Student: Which surface of the target, a bacterial DUF309 domain-containing protein, does the binder cover?

Target: MREDTEHLEVAYREGLRLFNAGHYWHAHEQWEYCWLRVEGEAATFYKAIIQTAAALVKWQQGNRRGLALNWAKSRQRLLSLPRHYQGLDLVKLRQAMDALDDGASEAPPVLMVVQ

Starting minibinder, 65 residues: SFDTEKHTPVDDVMLEFLDAKNMKQVDGVVAKVIKAVEANKELTDEEKQYHYDEAATVRAYLAAK

Structure prediction before any mutation:
């Protein structure tokens, strides 16, 4: 299934904006659009950031178990990808989420695209 | 916004589509979504239809892969 590359990029970047604004469930909706229209490594990437957003929804609710369960799934997916993917540093993402999950930080990740 | 006020157990079931590896598992998730919607007494008819439509959309895209 082929999709308009511009529309995929718009949804990806809108998801990043929503995520960085703390609107994690809405970010997931944008990235679900992307996930359903891509294959292979890109599909794994979108599953990972969708699951990260889900973990952060649970974190916002004070649900530490929900945070841990969702993050564990995403973490496994992120480990299968190159460090840099679609302009994101996935090692930095994992480090921020690990610190949040461990209780070492209360600062959620900020997703910055580097060209 | 549904991000923090209306995130429900149905949304948790919807995430299971990410793990489905074949259409049997996809249809299993659809059935779980329907059951979760039916069990939730606080959903309006519009909210129920939203979940049914979303599950059907996800199924359609996964079936085409």

Tutor: A mostly helical face. The binder's first helix lies against the target's Trp25, Ile50, Ala54 and Val57, and its third against the target's Trp35 and Leu36, with charged residues around them. Every structure and outcome here comes from prediction, not measurement. Each candidate carries binder mutations and is compared with the parent, the best design so far.

Student: How does His7Val + Leu62Trp fare?

Tutor: It is far inferior by the score. Val7 still rests on the target's Trp25 and Val57, but Trp62 loses leucine's contact with the target's Trp35 and Leu36, and the binder's Lys65 loses its hydrogen bonds. Tryptophan may be too bulky there, though neither mutation is tested alone.

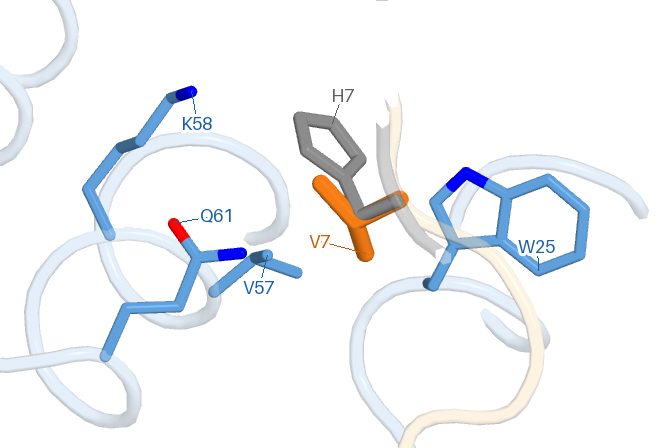
His7Val near target Trp25, Val57, Lys58 and Gln61, with the old side chain gray, the new one orange and target residues blue. In every panel, a dashed line is a polar contact in that particular model; the text goes by what most predictions agree on, which may be fewer bonds.

Student: And Phe17Lys, in the first helix?

Tutor: Far inferior, and the binder can no longer be placed with confidence. Phe17 only grazes the target's Trp35, so its contacts hardly explain this. Perhaps the ring supports the binder's own fold.

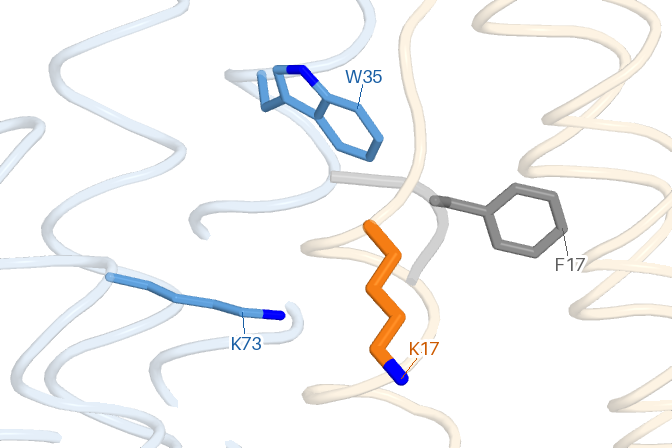
Phe17Lys overlaid on the parent's pose, near target Trp35 and Lys73.

Student: What about His7Gln + Tyr61Phe?

Tutor: The score is about level. Gln7 keeps histidine's contacts with the target's Trp25 and Val57. Phe61 still lies against the target's Leu36 and Arg37, but has no hydroxyl to hydrogen-bond with that arginine.

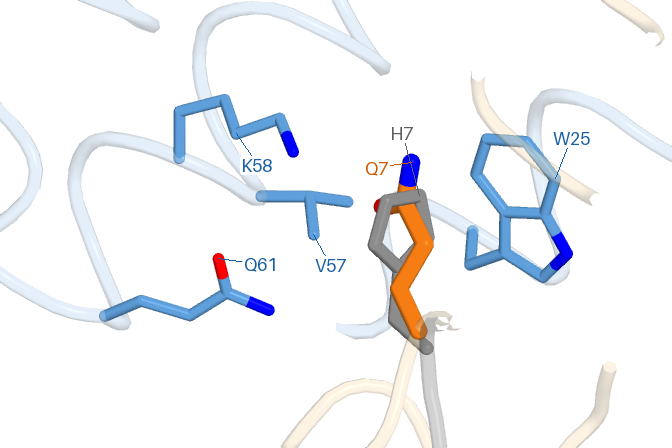
His7Gln beside target Trp25, Val57, Lys58 and Gln61.

Student: What does Glu54Phe do in the third helix?

Tutor: It gives an inferior candidate. Glu54 sits near the target's Glu32, a like charge, and phenylalanine replaces that repulsion with packing. The contacts don't account for the loss, though a nonpolar ring may be a poor neighbour for a carboxylate.

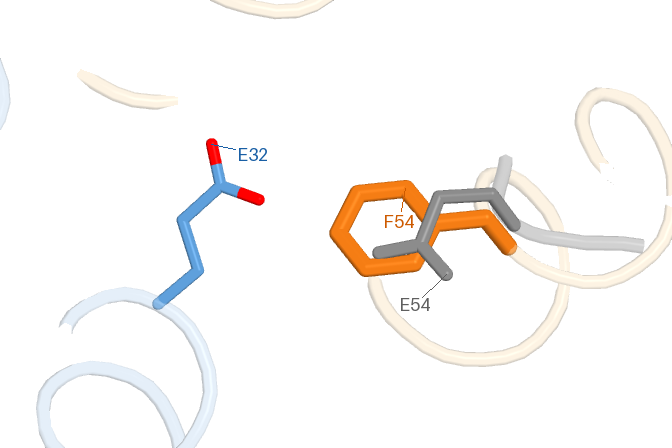
Glu54Phe beside target Glu32.

Student: And Met14His + Asp53Arg?

Tutor: This pair is superior by the score and becomes the parent. Neither position holds a steady target contact, before or after. The binder's His7 gains a hydrogen bond to the target's Gln61, so the benefit may be indirect, and neither mutation can be singled out.

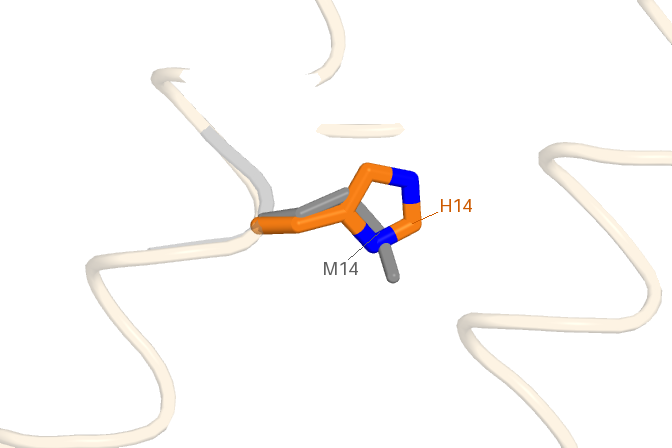
Met14His, with no target residue close enough to be drawn.

Student: How about Leu18His + Asp19Trp?

Tutor: That candidate is far inferior, with no reliable binding pose. In the parent, Leu18 nestles against the target's Trp35 and Ile50, while Asp19 forms salt bridges with the target's Lys73 and Arg77. Replacing a nonpolar anchor and a complementary charge together probably costs too much.

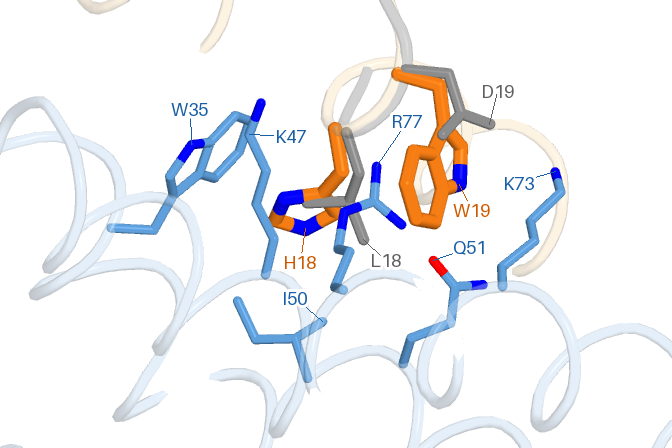
Leu18His + Asp19Trp overlaid on the parent's pose, near target Trp35, Lys47, Ile50, Lys73 and Arg77.

Student: What comes of Glu5Arg?

Tutor: Essentially no change in the score. Glu5 has no steady partner, whereas Arg5 forms a salt bridge with the target's Glu29. At an exposed edge, water may compete well enough to cancel the gain.

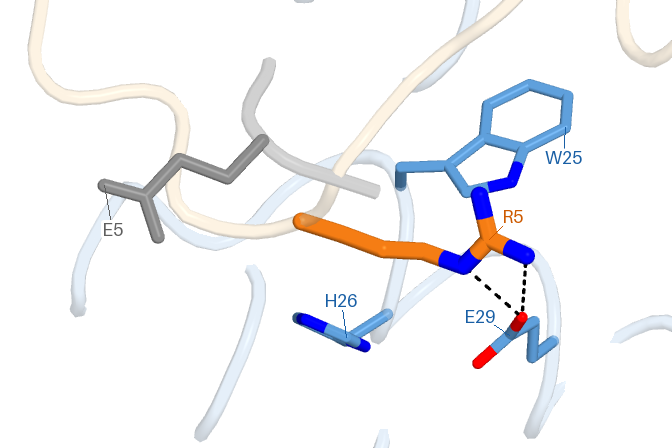
Glu5Arg near target Trp25, His26 and Glu29, with the parent overlaid on the new pose.

Student: And Tyr61Phe alone?

Tutor: It ties with the parent, more or less. The ring stays against the target's Leu36 and Arg37, and the lost hydrogen bond to Arg37 appears dispensable.

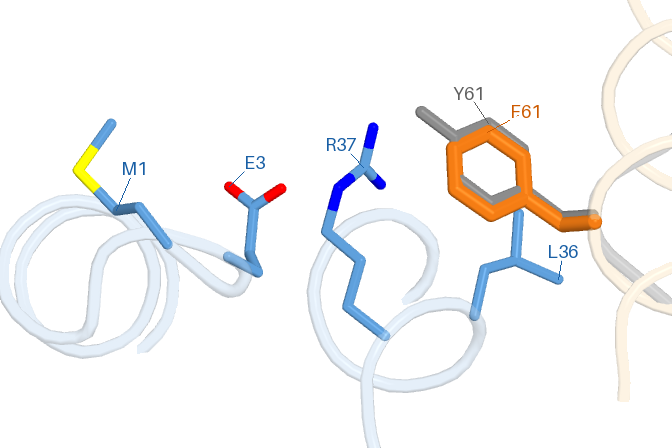
Tyr61Phe beside target Leu36 and Arg37.

Student: What happens with Asp11Ile, in the first helix?

Tutor: The score rates it superior, so it is carried forward. Both side chains touch the target's Trp25, but a hydrocarbon probably suits that ring better than a carboxylate. The pose also shifts: the binder's His7 loses its contacts, while its Thr8 and His14 gain hydrogen bonds to the target's Gln61 and Glu32, respectively.

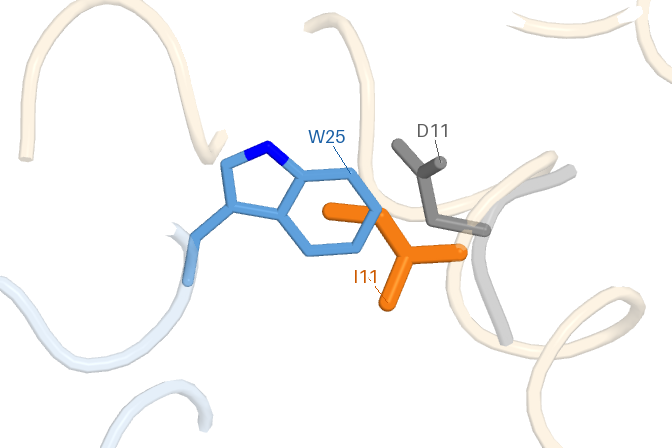
Asp11Ile beside target Trp25.

Student: And Ile11Tyr + Lys65Arg?

Tutor: About even by the score, so Ile11 and Lys65 stay. Tyr11 reaches beyond the target's Trp25 to its Ala54 and His28, hydrogen-bonding to the histidine. Arg65, like lysine, bonds to the target's backbone, but the binder's Leu62 loses contact with the target's Leu36. Gains and losses may offset each other.

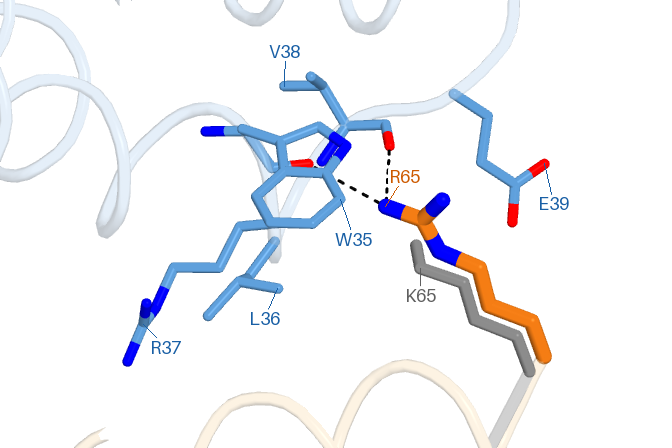
Lys65Arg near target Trp35, Leu36, Arg37 and Val38.

Student: Where does Phe17Leu + Val58Glu land?

Tutor: It is far inferior to the parent. Leu17 keeps the contact that Phe17 now makes with the target's Trp35. Glu58, however, gives up valine's packing on the target's Trp35 and Leu36 and brings a negative charge close to the target's Glu32. That is the likelier cause, though it isn't isolated.

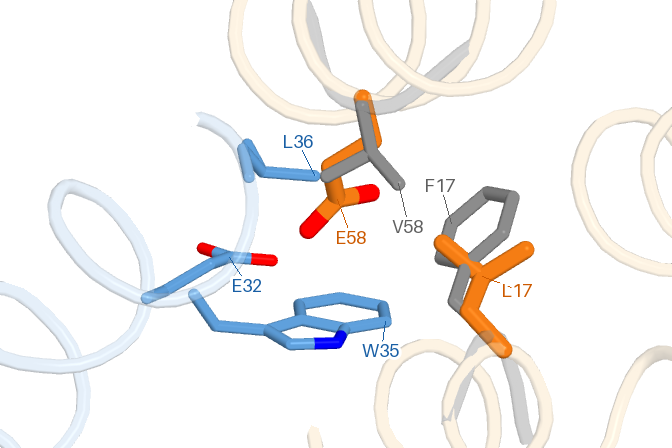
Phe17Leu + Val58Glu near target Glu32, Trp35 and Leu36.

Student: What of Ile11Met + Glu54Arg?

Tutor: Superior by the score, and both mutations pass into the parent. Isoleucine touches only the target's Trp25, while the longer, flexible methionine also reaches its Ala54 and Val57. Arg54 turns repulsion from the target's Glu32 into a salt bridge and hydrogen-bonds to the target's His28. Either or both could be responsible.

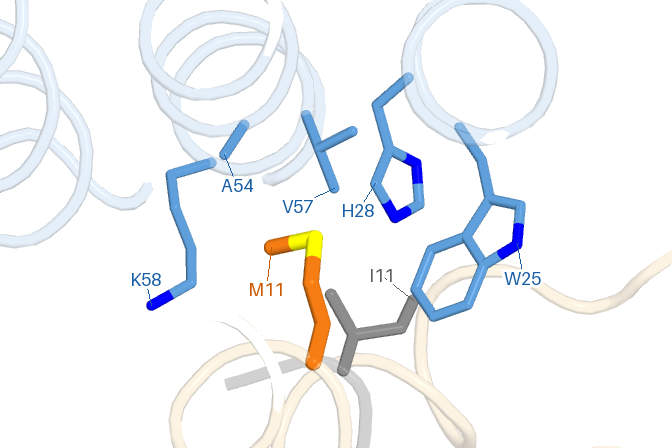
Ile11Met among target Trp25, His28, Ala54 and Val57.

Student: And Met11Asp + Tyr61Phe?

Tutor: The result is far inferior. Asp11 keeps the target's Trp25 but loses its Ala54 and Val57, and the binder's Phe2 and Thr4 come off that tryptophan. Phe61 again drops the hydrogen bond to the target's Arg37. Since that was neutral in an earlier parent, the blame probably lies with a short, charged side chain facing a nonpolar patch.

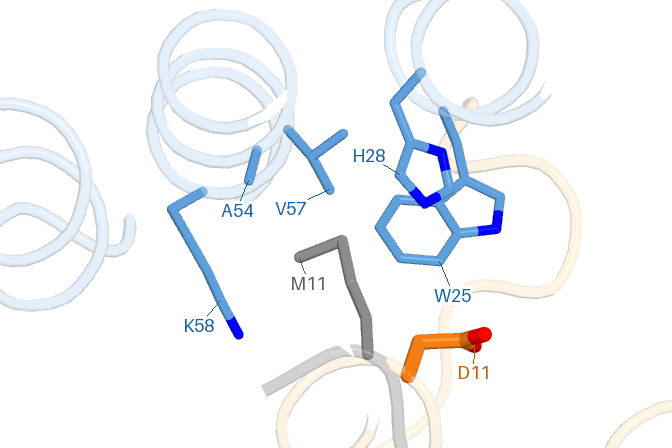
Met11Asp among target Trp25, His28, Ala54 and Val57.

Student: How does Phe17Tyr + Val58His compare?

Tutor: By the score it is inferior. Tyr17 still meets the target's Trp35, and His58 keeps valine's partners, the target's Glu32, Trp35 and Leu36. But the binder's His14 loses the target's Glu32, and its His51 leaves the target's Trp25. The larger, more polar replacements may disturb their neighbours.

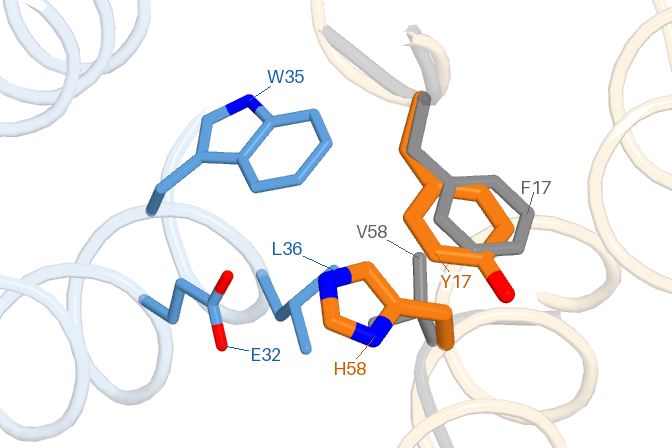
Phe17Tyr + Val58His near target Glu32, Trp35 and Leu36.

Student: And Gly28Ala, in the second helix?

Tutor: The score hardly moves. Alanine generally favors a helix more than glycine does, but neither makes steady contact with the target here.

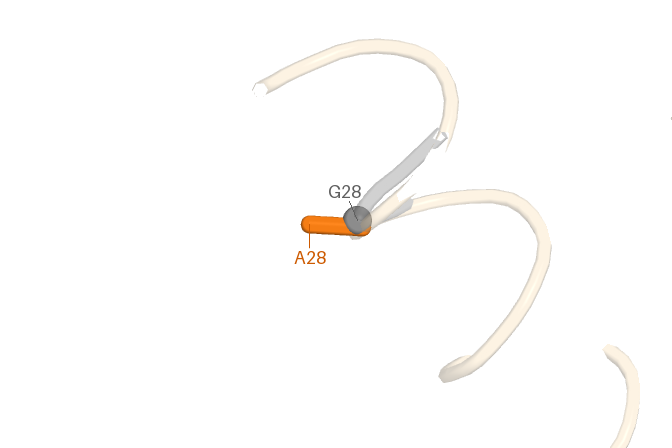
Gly28Ala, with no target residue close enough to be drawn.

Student: What about Lys65Glu, at the binder's tail?

Tutor: It is roughly on a par with the parent. Lys65 hydrogen-bonds to the backbone of the target's Leu36 and Val38, while Glu65 has no steady contact. Those bonds from a chain end seem to add little.

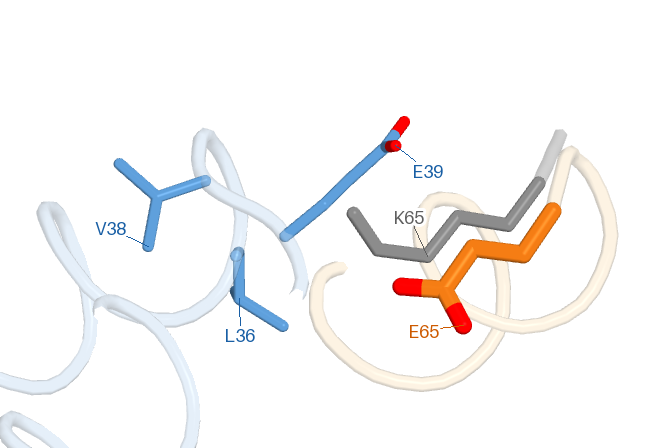
Lys65Glu near target Leu36, Val38 and Glu39.

Student: And Arg54Tyr + Tyr61Met?

Tutor: Far inferior by the score. Tyr54 lies against the target's His28, Glu29 and Glu32, but trades arginine's salt bridge to Glu32 for a hydrogen bond and loses the bond to His28. Met61 still touches the target's Leu36 and Arg37, without a ring or hydrogen bond. The lost charge pair is a plausible cause, but the missing ring could matter too.

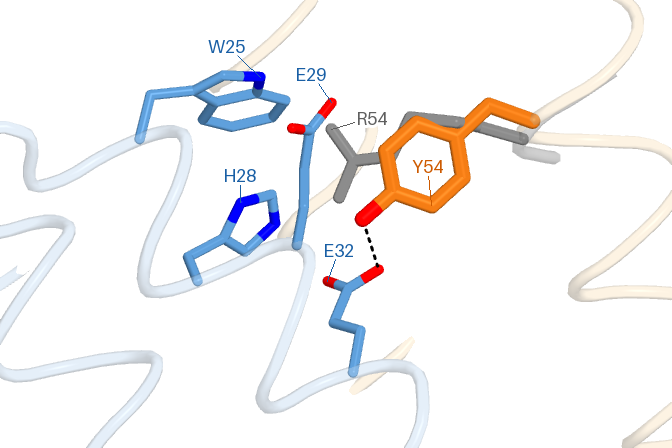
Arg54Tyr near target Trp25, His28, Glu29 and Glu32.

Student: Which design is best overall?

Tutor: The one carrying Asp11Met + Met14His + Asp53Arg + Glu54Arg. It is far superior to the start by the score, with a confidently predicted interface.

Final sequence: SFDTEKHTPVMDVHLEFLDAKNMKQVDGVVAKVIKAVEANKELTDEEKQYHYRRAATVRAYLAAK

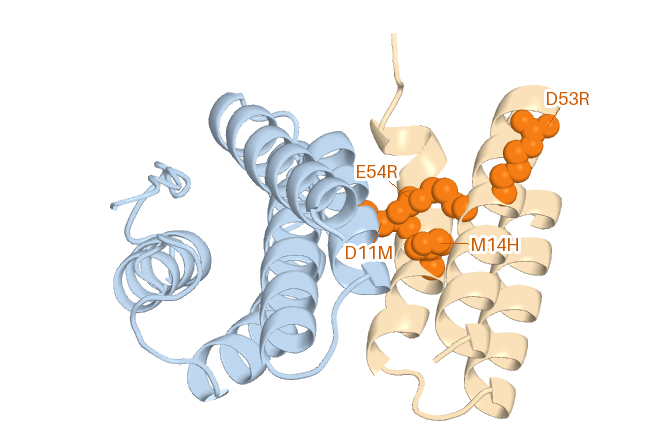
The final complex, with the target pale blue, the binder pale orange and side chains that differ from the start as orange spheres.

Student: So what does this target want from a binder?

Tutor: The predictions favor covering two nonpolar patches. At binder position 11, an uncharged, hydrophobic side chain suits the target's Trp25, and methionine extends to its Ala54 and Val57. Around the target's Trp35, they favor keeping the binder's Phe17, Leu18, Val58 and Leu62, with an aromatic ring at 61, although most of that evidence comes from paired mutations.

Beside those patches, the favored design matches charges: the binder's Arg54 meets the target's Glu32, which also hydrogen-bonds to the binder's His14, while the binder's Asp12 and Asp19 meet the target's Lys58, Lys73 and Arg77. Polar contacts from binder positions 5 and 65, or from the hydroxyl of its Tyr61, appear optional. The predictions argue against aspartate at 11, lysine at 17 and phenylalanine at 54 and, less certainly, against tyrosine at 54, polar or charged side chains at 18 and 58, and tryptophan at 19 or 62.